# A helical minibinder against an ArsR-type protein

The starting design was a 63-residue minibinder, modelled with two helices and their connecting loop lying against an HTH arsR-type domain-containing protein from Paenibacillaceae. Nothing was measured experimentally: structures and binding outcomes alike were computed.

Target sequence: MADTVETADVCEQYCTEPARTNRLRESLEERDVNGMVQIFKALSDPNRVKIAYYLQHQELCVCDIADLLDVSVATASHHLRQLKALHIAKSRKEGKNVYYALSDHHIQTLVAMTLEHQKEQMNE

Starting binder: SEEEWYENLLVLLRKTLEALENNEIPGLTEEEREEFKDMARAYISMSKRRLRRVRREIAAASH

Backbone model:
Amino acid sequence: MADTVETADVCEQYCTEPARTNRLRESLEERDVNGMVQIFKALSDPNRVKIAYYLQHQELCVCDIADLLDVSVATASHHLRQLKALHIAKSRKEGKNVYYALSDHHIQTLVAMTLEHQKEQMNE
Amino acid sequence: SEEEWYENLLVLLRKTLEALENNEIPGLTEEEREEFKDMARAYISMSKRRLRRVRREIAAASH
Repeated sequence: MADTVETADVCEQYCTEPARTNRLRESLEERDVNGMVQIFKALSDPNRVKIAYYLQHQELCVCDIADLLDVSVATASHHLRQLKALHIAKSRKEGKNVYYALSDHHIQTLVAMTLEHQKEQMNE
Repeated sequence: SEEEWYENLLVLLRKTLEALENNEIPGLTEEEREEFKDMARAYISMSKRRLRRVRREIAAASH
């Protein structure tokens, strides 16, 4: 029984932009629909939203973040690695500590929108 | 430029909302899909307001 299913198109089922106007903007190539969905997924977790809130104003080490969230360092590190993988956060190592910040001004704007959205939902 | 950033973000957000509405994003629960549609709509609304503000500022500064 040959099962040549229509899933032979390997892994390219995400909604990547078609080339309507190719290379119009490099920023379009930085993020696509799947990337935006991953950002939504990352920022829908309450702990990651709290981390983004705290990082909005200053660089913090993993230990500070763990204390602020009242979780283990391993748990805080896991969330921060998720944010880093999506380029929402960036890190640097200083001695034995790893410090995190929001990646850039555009990410800060997205975080601000997430926080504004959550405030609107709470005041419904 | 900030104007260009919001224009590009709006294009991406509208594509994302359309894909979510058409159920074209695999691996999402129905609850996640509805939540992400709400997030996309909110981001679009906020981005449109911010883009209008930025354009007003550019117009006021242009001479």

On the binder's first helix, Trp5, Tyr6 and Leu9 met target His106, Thr109 and Leu110, while Leu12, Leu13 and Thr16 covered the patch around target Val33 and Met36. The loop rested on target Val37. The second helix ran across target Phe40 and Met113 to salt bridges with target Glu116. Each candidate was made by mutating the incumbent, the best binder so far, and was compared with it.

## The two helical faces

The first candidate carried A42K, replacing a second-helix alanine that lay against target His117. It was far inferior by the score. No reliable pose emerged, but lysine may have been too long for such a close approach.

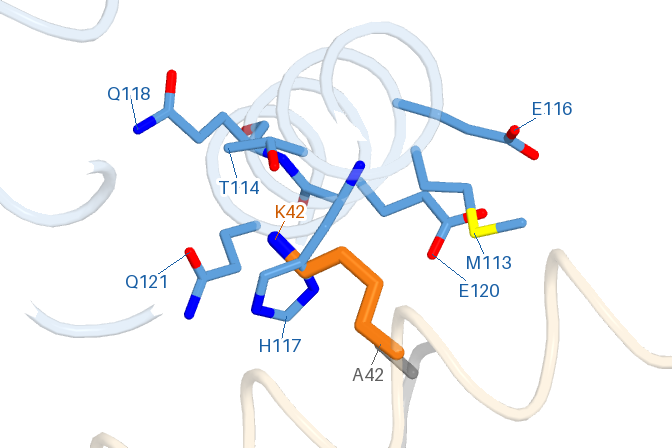
A42K laid onto the incumbent's pose near target His117 and Glu120, with the old side chain gray, the new one orange and target residues blue. These views use one predicted model apiece and draw its polar contacts as dashes; a bond that most other predictions lack is treated as absent in the text.

T16D changed a first-helix threonine that touched target Val33 and Met36. The calculation strongly disfavored it and could not place the binder with confidence. Aspartate probably paid heavily for shedding water beside these nonpolar side chains.

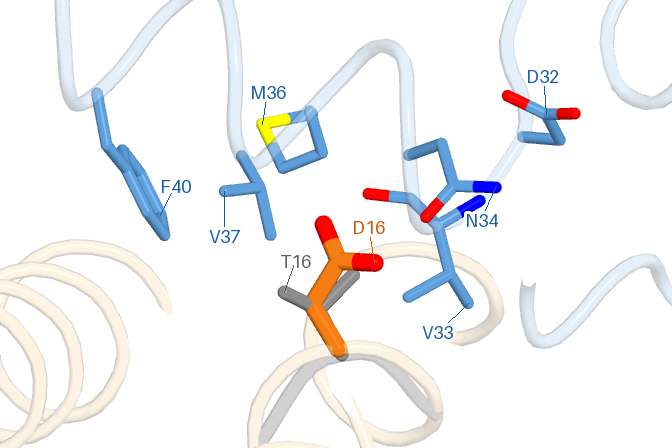
T16D laid onto the incumbent's pose near target Val33 and Met36.

In the second helix, D38S removed an acid that only grazed target His117. The score was essentially unchanged, and the mutation was not kept. Serine brushed target His117 and Gln121, consistent with a peripheral position.

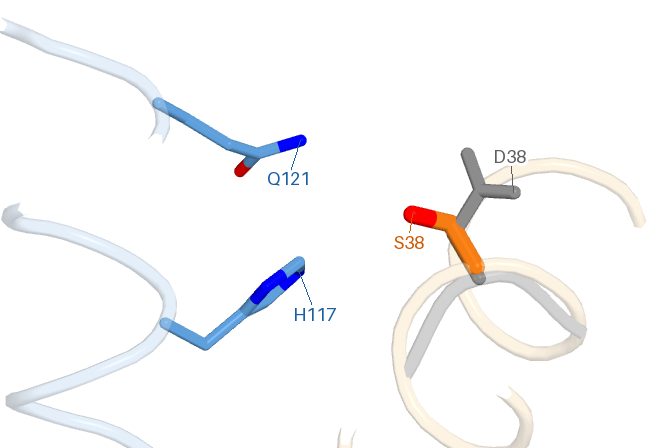
D38S beside target His117 and Gln121.

L13D+K15F altered two first-helix residues: Leu13 sat against target Met36, and Lys15 just reached target Val33. This candidate proved markedly inferior, and its pose was uncertain. Burying a charge at position 13 was a plausible cause, although the mutations were not separated.

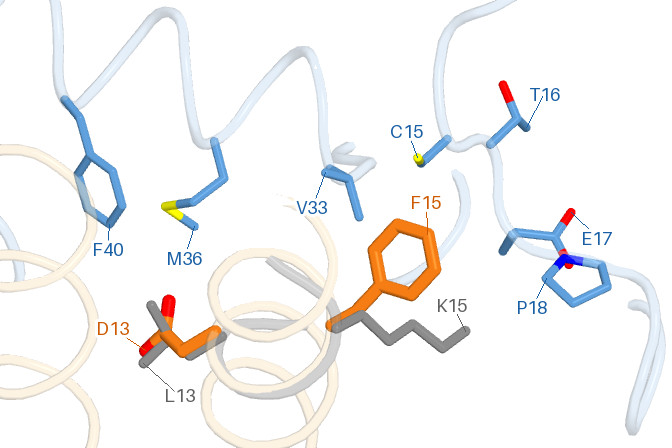
L13D+K15F laid onto the incumbent's pose near target Val33, Met36 and Phe40.

On the second helix, E32K+R49L replaced a glutamate at the edge of target Lys41 and an arginine salt-bridged to target Glu116. The pair was heavily disfavored, with no dependable pose. Repulsion between the lysines, loss of the salt bridge, or both could have been responsible.

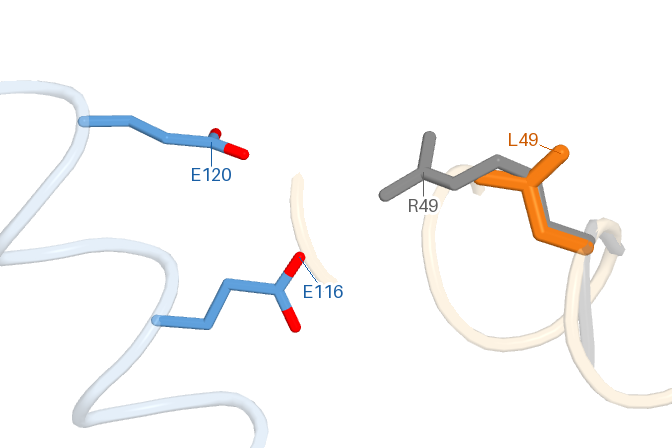
R49L laid onto the incumbent's pose near target Glu116 and Glu120.

L9M+E35V changed first-helix Leu9, which contacted target Leu110, and second-helix Glu35, which skimmed target Ser44. It scored level with the incumbent and was set aside. Methionine kept the contact and also reached target Met36, whereas valine had no lasting partner. Position 9 appeared to accept either hydrophobic side chain.

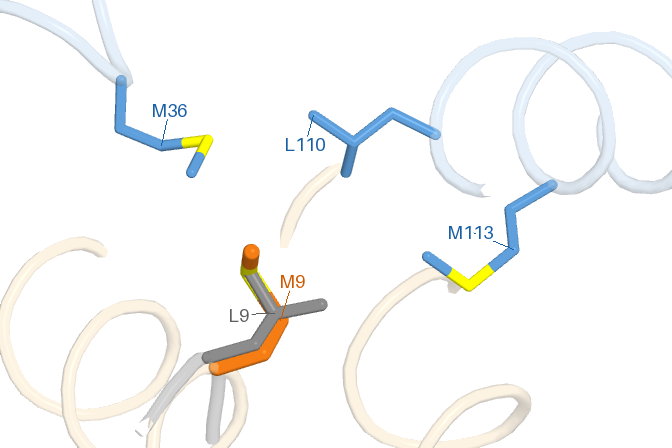
L9M among target Met36, Leu110 and Met113.

## The loop and the middle of the second helix

E24F put an aromatic ring at a loop position with no persistent target contact. The calculation was indifferent, so the starting design remained the incumbent. Phenylalanine likewise found no steady partner, which probably left its hydrophobic surface unused.

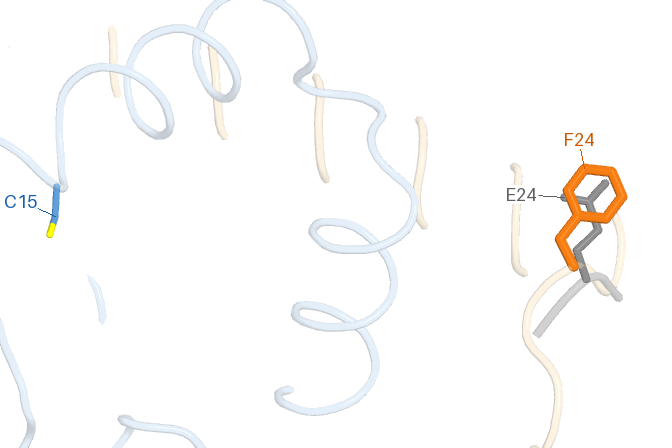
E24F with target Cys15.

Y43F removed the hydroxyl from second-helix Tyr43, which nestled among target Phe40, Leu110, Met113 and Thr114 and hydrogen-bonded to that threonine. The candidate was superior by the score and became the incumbent. Phenylalanine retained the same packing partners without the hydrogen bond. In this largely nonpolar pocket, the bond may not have repaid the cost of burying a hydroxyl.

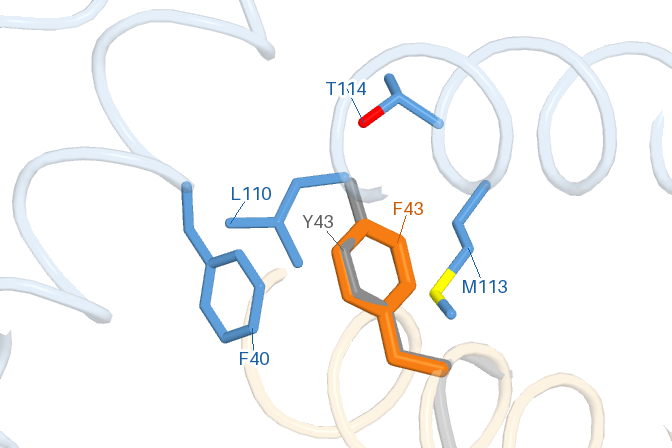
Y43F among target Phe40, Leu110, Met113 and Thr114, with the old binder laid onto the new pose.

F43L+R50D replaced that new ring together with binder Arg50, which lay against target Met113 and paired with target Glu116. The score hardly moved, and neither mutation was retained. Leucine held on to target Phe40 and Met113, aspartate only grazed the latter, and binder Met39 gained contact with target Thr114. Repacking may have compensated for the smaller side chain, and the salt bridge seemed dispensable in this combination.

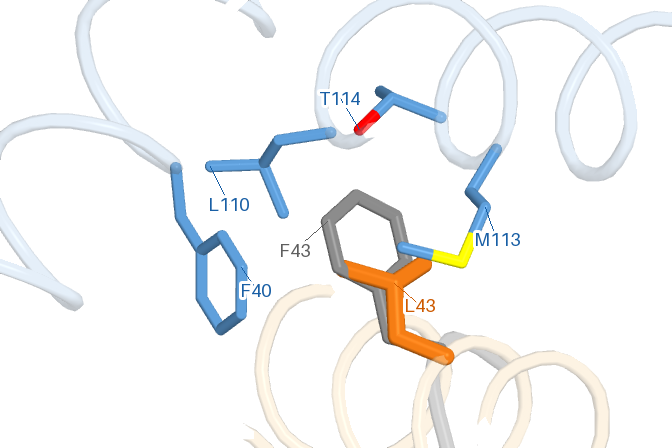
F43L among target Phe40, Leu110, Met113 and Thr114.

A42S+S45R changed the alanine against target His117 and a nearby second-helix serine that had no stable contact. The calculation favored the pair, which joined Y43F in the incumbent. Binder Ser42 kept the packing and added a hydrogen bond to target His117, while Arg45 formed a salt bridge with target Glu120. Elsewhere, binder Trp5 lost a hydrogen bond to target His106. Serine presumably fitted where lysine had not, and arginine supplied reach and complementary charge, but neither could be credited alone.

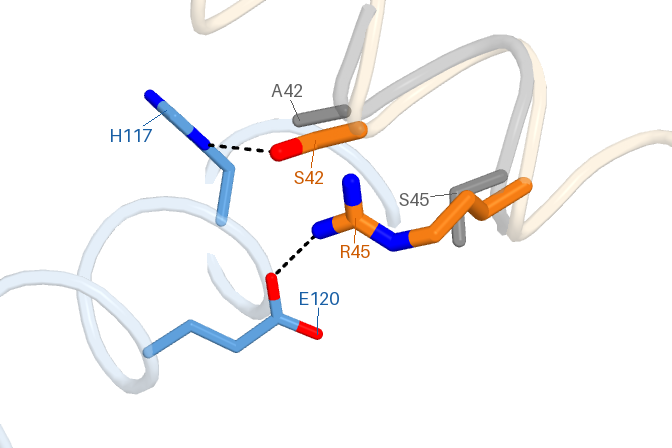
A42S+S45R beside target His117 and Glu120.

## The hydrophobic face and its borders

Y6H+E35Q exchanged a first-helix tyrosine resting on target Thr109 and the glutamate that skimmed target Ser44. By the score it was much inferior to the incumbent. With no trustworthy pose, this candidate could not distinguish lost tyrosine packing from an effect of the glutamine.

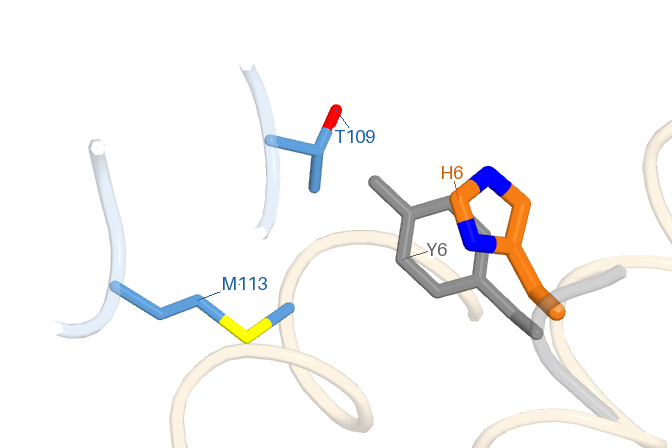
Y6H laid onto the incumbent's pose near target Thr109 and Met113.

L13R+A40G altered one residue on each helix: Leu13, against target Met36, and Ala40, against target Phe40. It was sharply disfavored, and the binder's placement became doubtful. Arginine may have brought charge into a nonpolar patch, while glycine could have removed packing and loosened the helix.

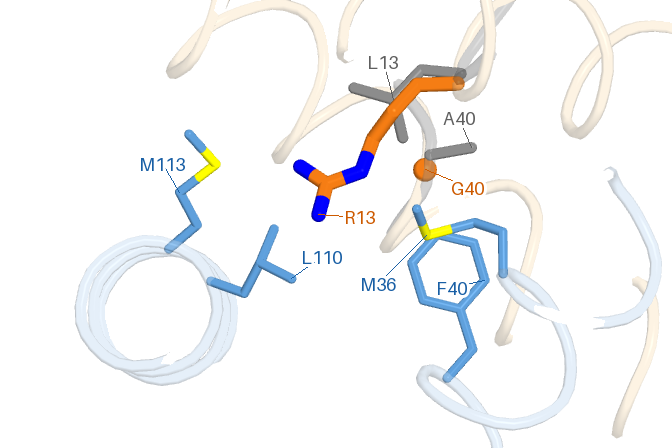
L13R+A40G laid onto the incumbent's pose near target Met36 and Phe40.

A19W+F36I enlarged a first-helix alanine that just reached target Val33 and replaced the second-helix ring spanning target Val37, Phe40 and Lys41. The result was inferior by a wide margin, without a credible pose. Crowding by tryptophan and poorer coverage by isoleucine were both possible explanations.

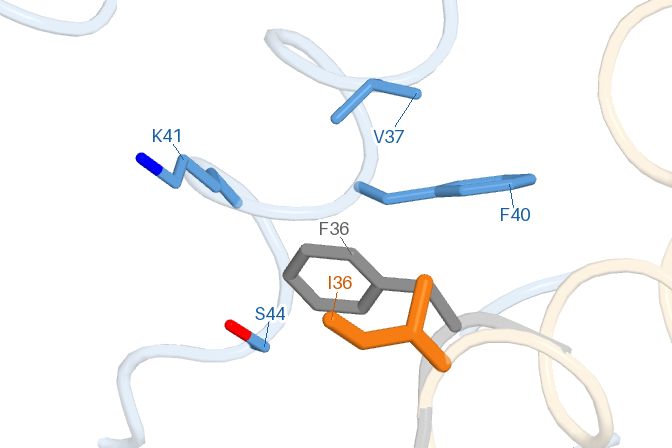
F36I laid onto the incumbent's pose near target Val37, Phe40 and Lys41.

In N8Y+I25T, the original first-helix asparagine had no regular partner, and the loop isoleucine leaned on target Val37. The calculation showed no clear preference, so the incumbent stood. Tyrosine gained contact with target Ser27, while threonine scarcely reached the valine. A gain and a loss may have cancelled, or both may have mattered little.

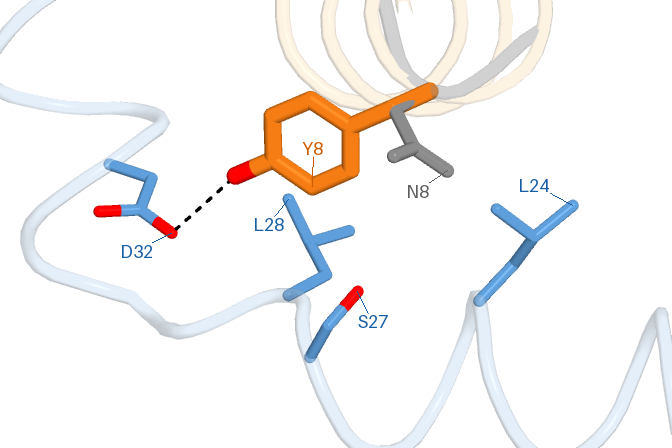
N8Y near target Ser27 and Leu28, with the old binder laid onto the new pose.

A40L enlarged the second-helix alanine facing target Phe40. The calculation disfavored it strongly and yielded no secure pose. A methyl group probably let the helix lie close to the target's ring, leaving too little room for leucine.

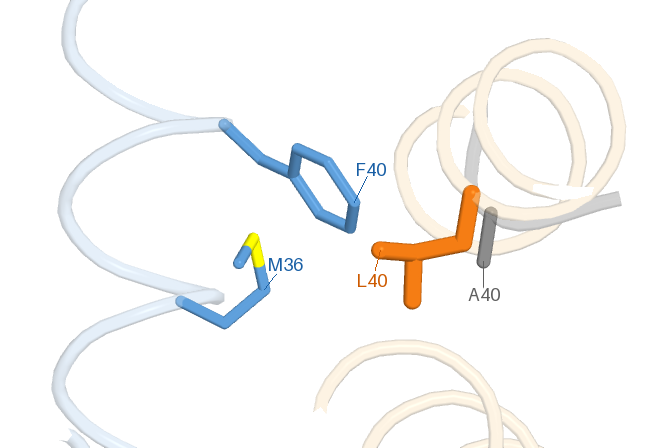
A40L laid onto the incumbent's pose near target Met36 and Phe40.

## The loop and the start of the second helix

I25V shortened the loop isoleucine that touched target Val37. Its score was comparable to the incumbent's, and it was not carried forward. Valine preserved the contact, suggesting that the extra carbon contributed little.

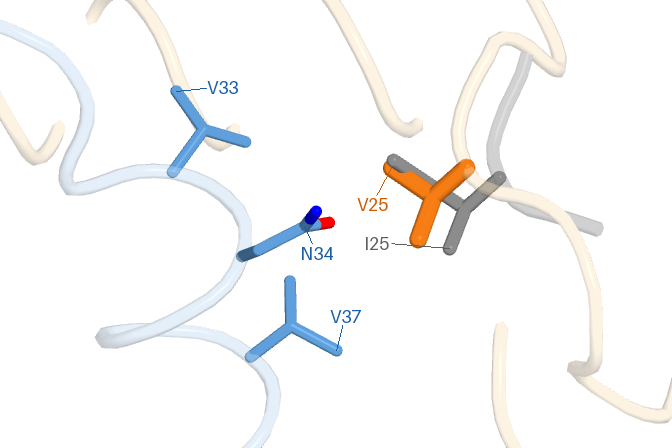
I25V beside target Val33, Asn34 and Val37.

E35Q, now on its own, converted the glutamate at the fringe of target Ser44 to an amide. This candidate was far inferior by the score. Glutamine made no sustained target contact, and the contacts did not explain so large a drop. Nor did charge loss alone, since valine had been tolerated here alongside L9M in the starting design. The result did mean that the earlier Y6H+E35Q penalty could not be assigned to histidine.

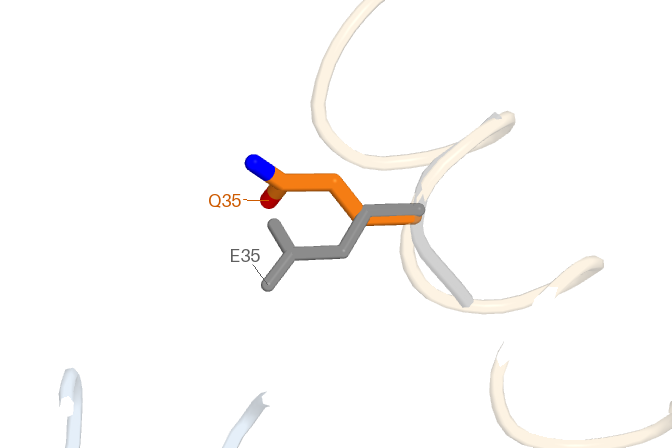
E35Q with the old binder laid onto the new pose and no target residue close enough to draw.

E31G removed a side chain near the start of the second helix that had no consistent target contact. It was greatly disfavored by the calculation. Glycine had no such contact either, so the cause may have lain within the binder, where its flexibility could have destabilized the helix.

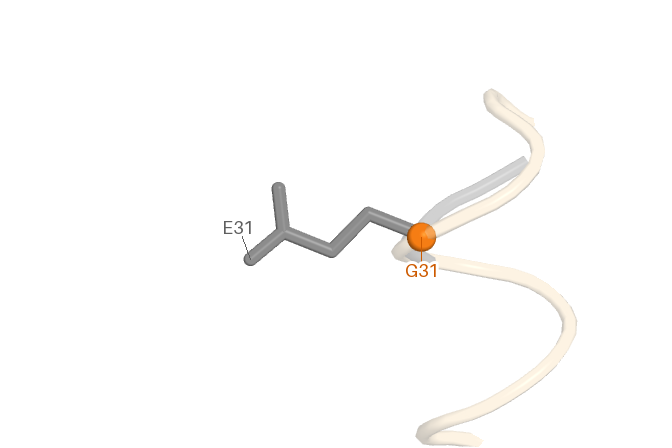
E31G with the old binder laid onto the new pose and no target residue within drawing range.

## The interface as a whole

The best design overall carried A42S+Y43F+S45R. It was superior to the starting design by the score, and its interface was predicted with confidence.

Final binder: SEEEWYENLLVLLRKTLEALENNEIPGLTEEEREEFKDMARSFIRMSKRRLRRVRREIAAASH

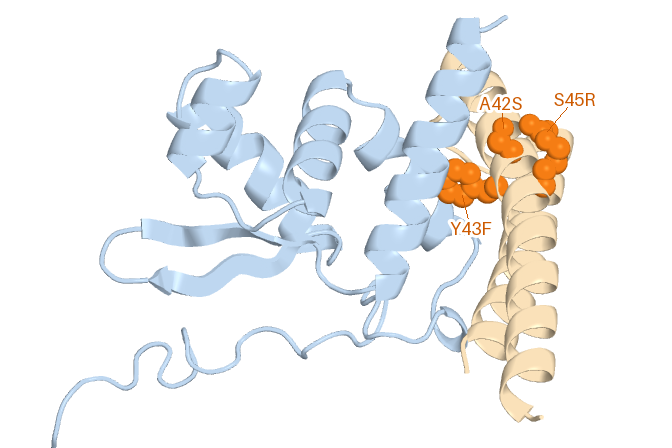
The final complex, with the target pale blue, the binder pale orange and the side chains changed by A42S+Y43F+S45R as orange spheres.

The predictions favored a nonpolar centre bordered by complementary polar groups. Binder Trp5, Tyr6 and Leu9 covered the region around target Thr109 and Leu110, with methionine apparently acceptable at position 9. Binder Leu12, Leu13 and Thr16 presented uncharged surfaces to target Val33 and Met36. Around target Phe40, the preferred binder had a ring at position 36, a small alanine at 40 and phenylalanine rather than tyrosine at 43. At the rim, a small hydrogen-bonding Ser42 and a long, basic Arg45 were favored together opposite target His117 and Glu120, while binder Arg49 kept its salt bridge to target Glu116.

The calculations argued against charge at binder position 16, and probably at 13, and against large side chains at 40 and 42. Loop positions 24 and 25 tolerated the changes tried. Sparse contact did not make a position safe to alter, however: the predictions strongly preferred glutamate to glycine at position 31 and to glutamine at 35.